# An antibody Fv against a molybdopterin synthase sulfur carrier

The target is the sulfur carrier subunit of molybdopterin synthase from a Calditrichota bacterium.

Target sequence: MKVKVLFFALGRELVGAEELEMTLPEGAKAAMLIERINEQYPRFRELPSYMIAVNMVFADSGTVLTSGDEVAIIPPVSGG

Starting Fv: VH: EVQLVESGGGLVQPKGSLKLSCAASGFTFSDYPMNWVRQAPGKGLEWVARIRAKRRNYVTYYADSVKDRFTISRDDSQSMLYLQMNNLKTEDTAMYYCVRDLPIYWGQGTSVTVSS VL: DIQMTQSPASLSASVGETVTITCRASGNIDKQLAWFQQKQGKSPQLLVYNADRLFDGVPSRFSGSGSGTQYSLKINSLQPEDFGSYYCQHTDEKLWTFGGGTKLEIK

Computed backbone of the complex, before any changes:
Amino acid sequence: MKVKVLFFALGRELVGAEELEMTLPEGAKAAMLIERINEQYPRFRELPSYMIAVNMVFADSGTVLTSGDEVAIIPPVSGG
Amino acid sequence: EVQLVESGGGLVQPKGSLKLSCAASGFTFSDYPMNWVRQAPGKGLEWVARIRAKRRNYVTYYADSVKDRFTISRDDSQSMLYLQMNNLKTEDTAMYYCVRDLPIYWGQGTSVTVSS
Amino acid sequence: DIQMTQSPASLSASVGETVTITCRASGNIDKQLAWFQQKQGKSPQLLVYNADRLFDGVPSRFSGSGSGTQYSLKINSLQPEDFGSYYCQHTDEKLWTFGGGTKLEIK
Repeated sequence: MKVKVLFFALGRELVGAEELEMTLPEGAKAAMLIERINEQYPRFRELPSYMIAVNMVFADSGTVLTSGDEVAIIPPVSGG
Repeated sequence: EVQLVESGGGLVQPKGSLKLSCAASGFTFSDYPMNWVRQAPGKGLEWVARIRAKRRNYVTYYADSVKDRFTISRDDSQSMLYLQMNNLKTEDTAMYYCVRDLPIYWGQGTSVTVSS
Repeated sequence: DIQMTQSPASLSASVGETVTITCRASGNIDKQLAWFQQKQGKSPQLLVYNADRLFDGVPSRFSGSGSGTQYSLKINSLQPEDFGSYYCQHTDEKLWTFGGGTKLEIK
């Protein structure tokens, strides 16, 4: 299955892209997506923390992904 | 720091029009979906409208109570969110908040009073 | 469309007590729920997202829980600054839905 991954702020700098298309096994969880990102983009581990959103709704590493999902990696920003 | 500053509220007659503005700073505005939420005096929160980010072609959504009367829009080059309100009714009287999505961050609000 | 039923509508408690506010969704929302605090005369502030994830800077005496259609916000050891109104919120890709709110008054 294919998913789109969106990066913001520091995450975007560490990966060098605003978005990626990733191919995952059927039934994969967000944790596997993160593992694949860490493998392909080693500097991603420098991101101190982040939130995960799937299709504009906050999610976590245990969320099961489906084909066509949009997964946003949202680092903490200077939001006050 | 993230800041959202609403303006353009005021007193308006029924069937009148008003345009609200929200100036955003402290983040890359074009990356984020934006919303308007309102709160009538002494009442709870009511979602009004949402506009998606540029990557999603600025798709808009509206609550049934305001559909066809209100228009949400944005100008990413100026980091501005707008709400054009037409054919206003007394039940539109509320504090209107500019709200960023993901994570949710609220402005201070601007007051709209619809009264004859 | 999902409807959110929040209870109680109002609640009085003493400093140091523990209180629980609940939200029930009309259908399974799979933890797609946030909690907000609104102090008198102020805009709402995010407390909890994903039903049980504490937002940065929120005191640990706040906690969220729940799954499916039933969700709760718990405030341990109430402080004077905790009074105000609390709202649950469900979101999907299109719509936001707020609960009716709970007014928390501290004796």

The site spans target strand residues L6, F8, M51, A53, E70 and I74, helical R12, and loop residues N55 to D60, T63, V77 and G80. Numbering is sequential along each chain, and binder residues always carry VH or VL. All structures and effects on binding are model predictions, with nothing measured at the bench.

## The binding loops of both chains

Design 1 makes VH P33M in CDR-H1 and VL N50W in CDR-L2. The starting Fv has no reliable placement on the target, so its residues have no assignable contacts. The modelled interface deteriorates. With these larger hydrophobic side chains the placement is still uncertain, and no contact explains the decline.

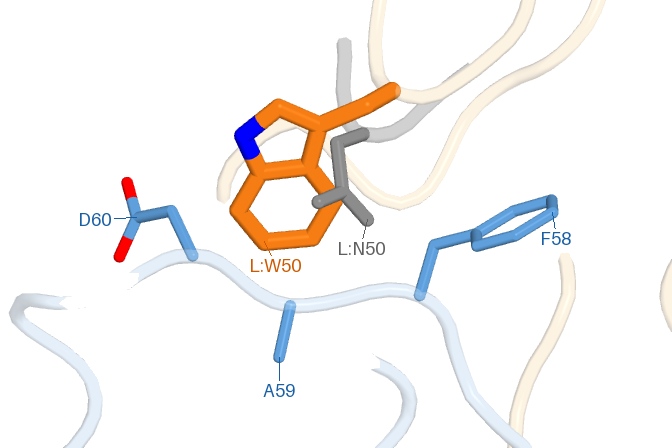
VL N50W is shown with target F58, A59 and D60, with the old side chain gray, the new one orange and target residues blue. In every panel, a dashed line is a polar contact in that particular model; the text goes by what most predictions agree on, which may be fewer bonds.

Design 2 returns to the start with VH D31S in CDR-H1 and VH P103K in CDR-H3, removing a negative charge and adding a positive one. Here too the modelled interface deteriorates, and without a dependable pose the cause stays open.

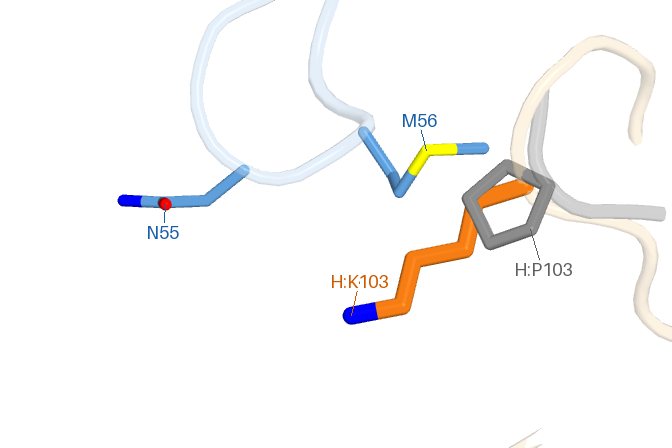
VH P103K is shown with target N55 and M56, with the old binder laid onto the new pose.

Design 3 combines VH R55A in CDR-H2, VH Y105P in CDR-H3 and VL R53I in CDR-L2. Relative to the start, the modelled interface deteriorates. Proline restricts the backbone, but there is no settled binding geometry in which to judge its effect.

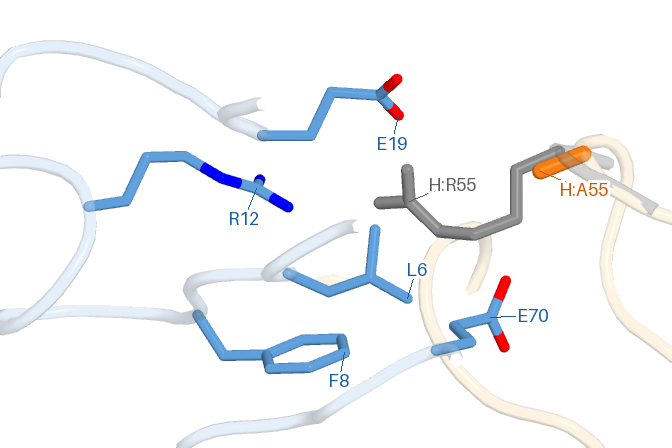
VH R55A is shown with target L6, F8, R12, E19 and E70.

Design 4 makes VH R56Q in CDR-H2, plus VH L102F and VH Y105H in CDR-H3. The modelled interface deteriorates against the start, again without trustworthy contacts to interpret.

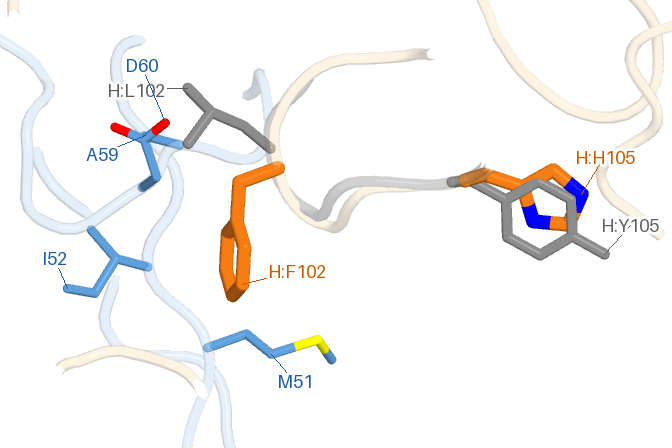
VH L102F and VH Y105H are shown with target M51, I52, A59 and D60, with the old binder laid onto the new pose.

Design 5, also from the start, makes VH I104E in CDR-H3, VL R53N in CDR-L2 and VL T91V in CDR-L3. The modelled interface improves, and the Fv takes up a defined pose. VH E104 grazes target F58, VL V91 grazes target V57, and VL N53 has no consistent partner. Replacing threonine's hydroxyl with a methyl may suit the nonpolar target V57, but such light contacts do not reveal which change matters. All three carry forward in the best design so far.

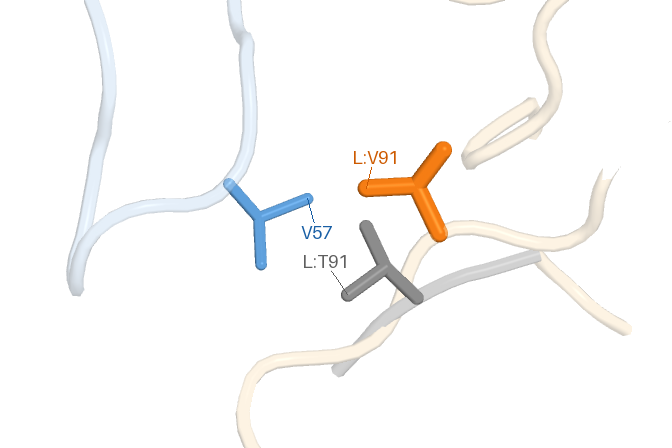
VL T91V is shown with target V57.

## Around target V57 and F58

Design 6 makes VL Q32E in CDR-L1 and VL N50T. The original glutamine rests against target V57, and the asparagine against target F58 and A59. The modelled interface deteriorates sharply, and the pose becomes uncertain. A charge beside valine may be costly to bury, or the branched threonine may fit poorly against the loop.

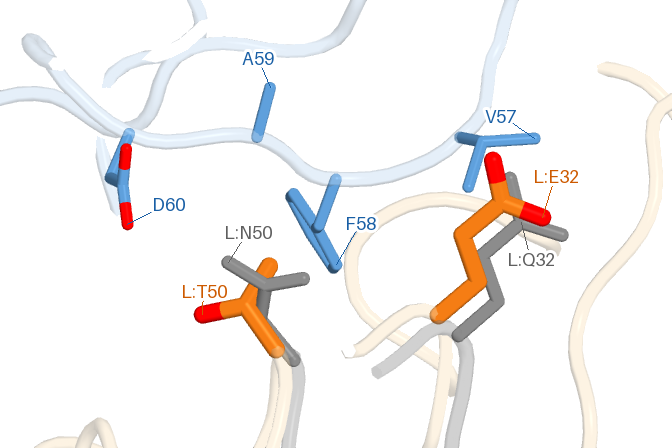
VL N50T and VL Q32E are shown with target V57, F58, A59 and D60.

Design 7 pairs VH P103I with VL N50S. The proline touches target M51 and F58, and the asparagine target F58 and A59. The modelled interface holds about level, so design 5 stays the best design so far. VH I103 contacts target M51, I74 and P76, while VL S50 hydrogen-bonds to the target F58 backbone. VH R52 gains contact with target M56 and a salt bridge to target E70. However, VH L102 loses target F58, and VH R56 approaches the like-charged target K4. These gains and losses plausibly cancel.

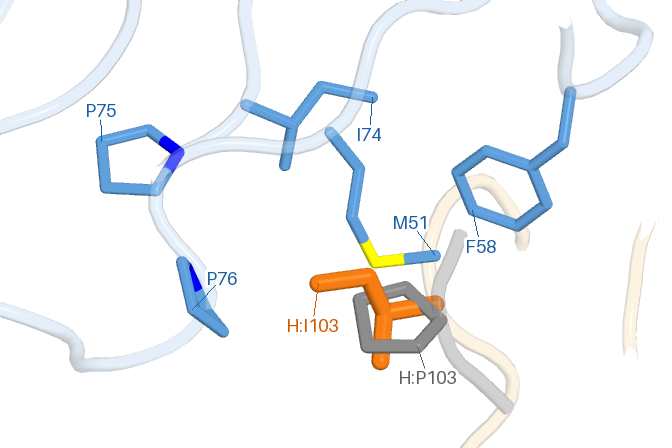
VH P103I is shown with target M51, F58, I74, P75 and P76.

## Around target E70 and R12

Design 8 makes VH R56K, VL V91L and VL D92F. The arginine forms a salt bridge with target E70, while both VL residues just brush target V57. The modelled interface deteriorates, leaving no reliable pose. Lysine keeps the charge but lacks arginine's reach and paired hydrogen bonds, and the larger VL side chains may crowd the target loop. Either could contribute.

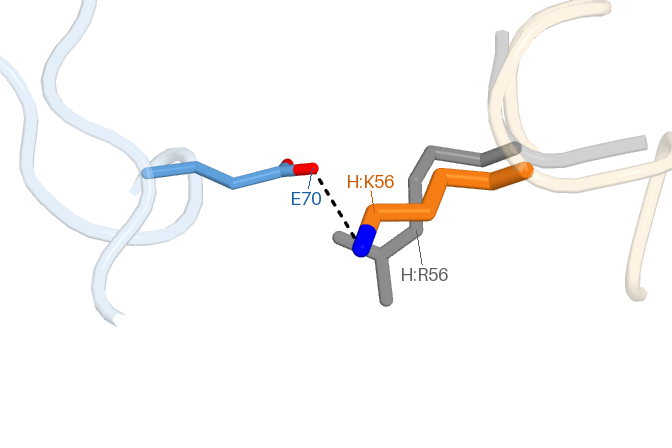
VH R56K is shown with target E70.

Design 9 makes VH D31S and VH L102R. The aspartate lies against target F8 and forms a salt bridge with target R12, while the leucine sits on target M56 and F58. A large deterioration of the modelled interface follows, and the Fv loses its defined placement. Removing an ion pair and putting a charge into a hydrophobic patch are both likely costs, though this design cannot separate them.

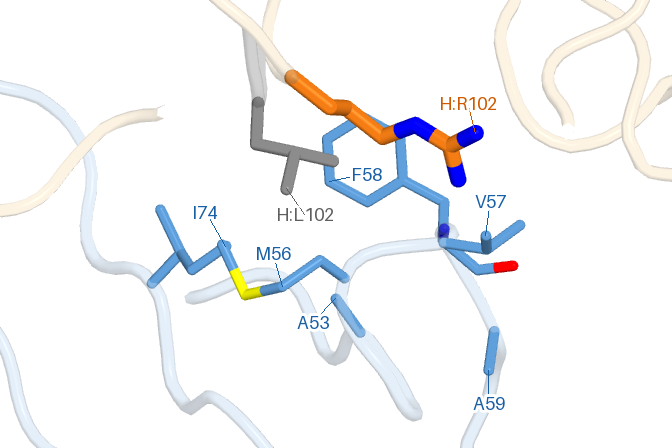
VH L102R is shown with target A53, M56, V57, F58, A59 and I74, with the variant laid onto the earlier design's pose.

## CDR-H3 and the hydrophobic face

Design 10 makes VH P103Y and VH Y105F. The proline contacts target M51 and F58, whereas VH Y105 has no lasting contact. The modelled interface improves over design 5. VH Y103 lies against target F58 and hydrogen-bonds to its backbone, and VH F105 meets target V77. VH E104 and VL L46 also close on target F58, although VL N50 leaves it and VL D52 nears the like-charged target D60. Fuller enclosure of target F58 and the new nonpolar contact probably outweigh these costs. This becomes the best design so far.

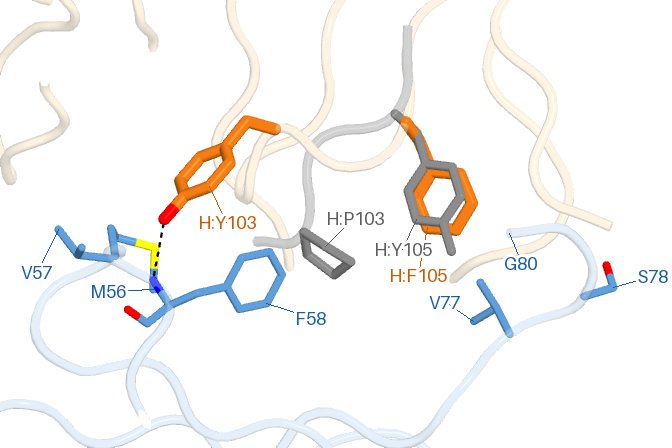
VH P103Y and VH Y105F are shown with target M56, V57, F58, V77, S78 and G80, with the old binder laid onto the new pose.

Design 11 combines VH R50K in CDR-H2 with the reversion VH Y103P. The arginine has no regular target partner, while the tyrosine holds target F58. This time the modelled interface deteriorates. VH K50 also finds no partner. The proline touches target M51 and F58, and VL N50 regains target F58, but the backbone hydrogen bond is gone. VH E104 and VL L46 lose their packing against target F58, and VH L102 loses target I74. This suggests that tyrosine helps organize the patch, though the lysine's share is unknown.

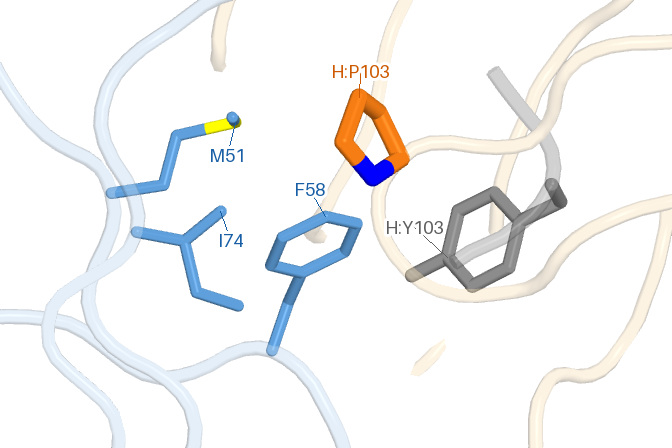
VH Y103P is shown with target M51, F58 and I74, with the old binder laid onto the new pose.

## The target strands and neighbouring loops

Design 12 makes VH Y32L, VL Q32E and the framework change VL Y49W. VH Y32 contacts target F8, VL Q32 target V57, and VL Y49 target M51 and F58. Against design 10, the modelled interface deteriorates greatly, with no dependable pose remaining. A lost aromatic contact or an oversized tryptophan could be responsible. VL Q32E also appears in design 6, which makes it suspect, but neither design isolates it.

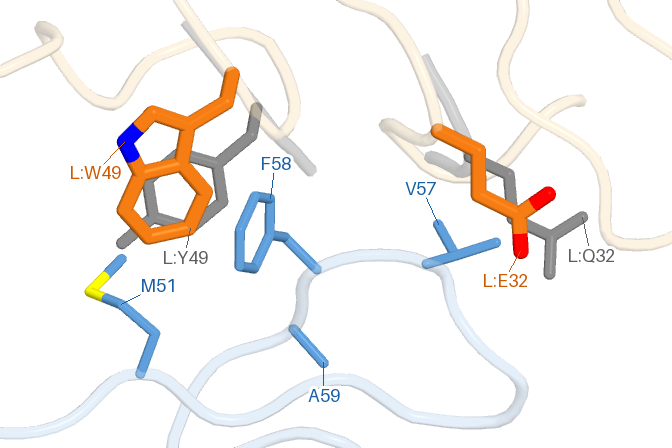
VL Y49W and VL Q32E are shown with target M51, V57, F58 and A59.

Design 13 makes VH R55K and VH F105D. The arginine leans on target L6 near the positive target R12, and the phenylalanine touches target V77. The modelled interface deteriorates steeply, and the placement becomes unreliable. Aspartate is probably a poor partner for valine, while lysine may lose packing without removing the charge repulsion.

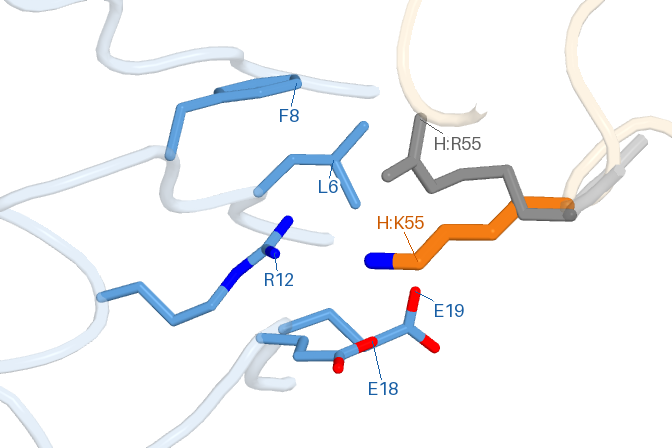
VH R55K is shown with target L6, F8, R12, E18 and E19, with the variant laid onto the earlier design's pose.

## The ends of CDR-H3

Design 14 pairs VH R50K with VH D101G. The arginine makes no persistent target contact, and the aspartate presses against target M56. Compared with design 10, the modelled interface improves greatly. VH K50 still has no steady partner, and VH G101 only skims target M56, so added contacts do not explain the gain. Glycine may spare the cost of burying a carboxylate beside methionine, or let the loop relax. Since VH R50K also occurs in the poorer design 11, glycine is the likelier contributor, but neither change is tested alone. Both carry forward.

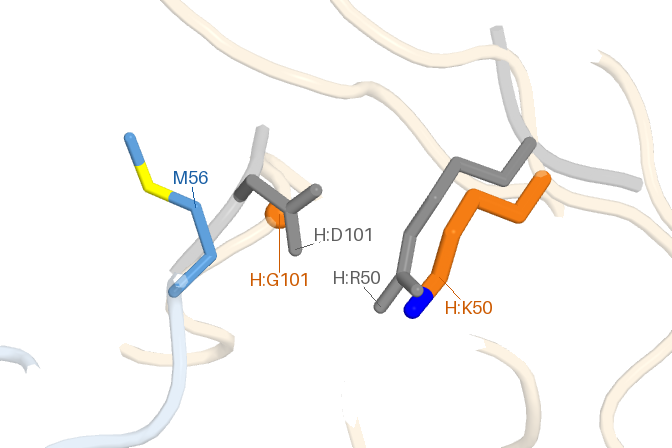
VH D101G and VH R50K are shown with target M56.

Design 15 makes VH F105G and VL D92I. The phenylalanine rests on target V77, and the aspartate lightly touches target V57. The modelled interface deteriorates severely. VH G105 has no stable contact, and VL I92 still only brushes target V57. Farther away, VH Y32 loses target F8 and VL E93 loses target N55. Together with design 13, this suggests that the VH F105 ring helps seat the Fv, although both designs carry a second change.

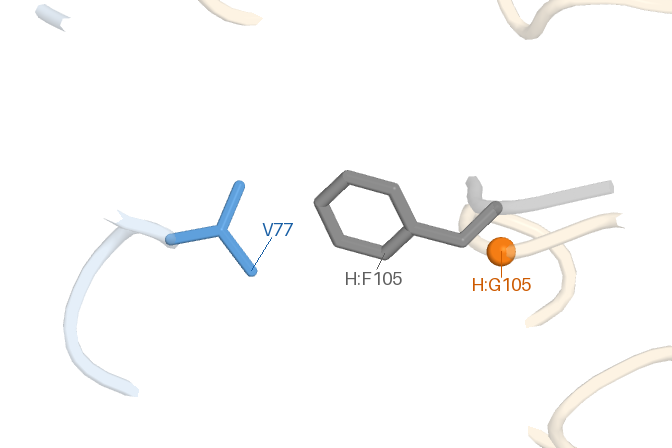
VH F105G is shown with target V77.

## The whole interface

Design 14 is the best overall, with a confidently modelled interface that is much improved over the start. It carries VH R50K, VH D101G, VH P103Y, VH I104E, VH Y105F, VL R53N and VL T91V.

Final Fv: VH: EVQLVESGGGLVQPKGSLKLSCAASGFTFSDYPMNWVRQAPGKGLEWVAKIRAKRRNYVTYYADSVKDRFTISRDDSQSMLYLQMNNLKTEDTAMYYCVRGLYEFWGQGTSVTVSS VL: DIQMTQSPASLSASVGETVTITCRASGNIDKQLAWFQQKQGKSPQLLVYNADNLFDGVPSRFSGSGSGTQYSLKINSLQPEDFGSYYCQHVDEKLWTFGGGTKLEIK

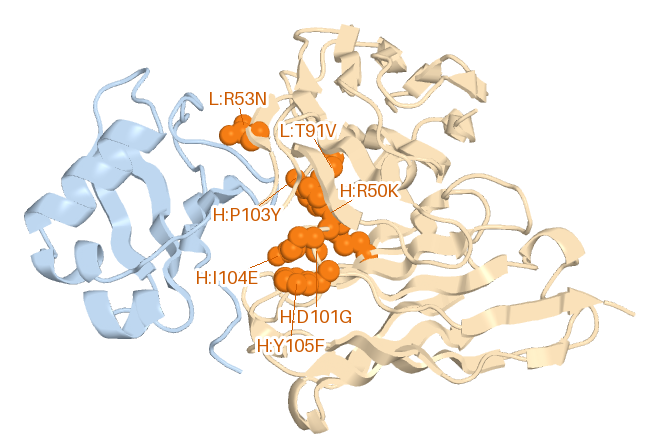
The final complex is shown with the target pale blue, the binder pale orange and side chains that differ from the start as orange spheres.

The predictions favor a largely hydrophobic and aromatic surface around target M56, V57 and F58. VH L102 spans target M56, F58 and I74, while VH Y103 adds both packing and a backbone hydrogen bond at target F58. VL Y49 and VL F55 cover target M51, and the uncharged VL Q32 and VL V91 meet target V57. At the ends of CDR-H3, the favored combination is a tiny VH G101 beside target M56 and an aromatic VH F105 on target V77.

Around this core, the predictions favor polar and charged partners. VH D31 pairs with target R12 and joins VH Y32 on target F8. VH R55 and VH R56 form salt bridges with target E70, and VL N50 hydrogen-bonds to target D60.

They argue against charge at VH 102, VH 105 or VL 32, against removing the rings at VH 32, VH 103 or VH 105, and against disturbing the salt bridges, even by swapping arginine for lysine. Each of these cautions is inferred from changes made in combination.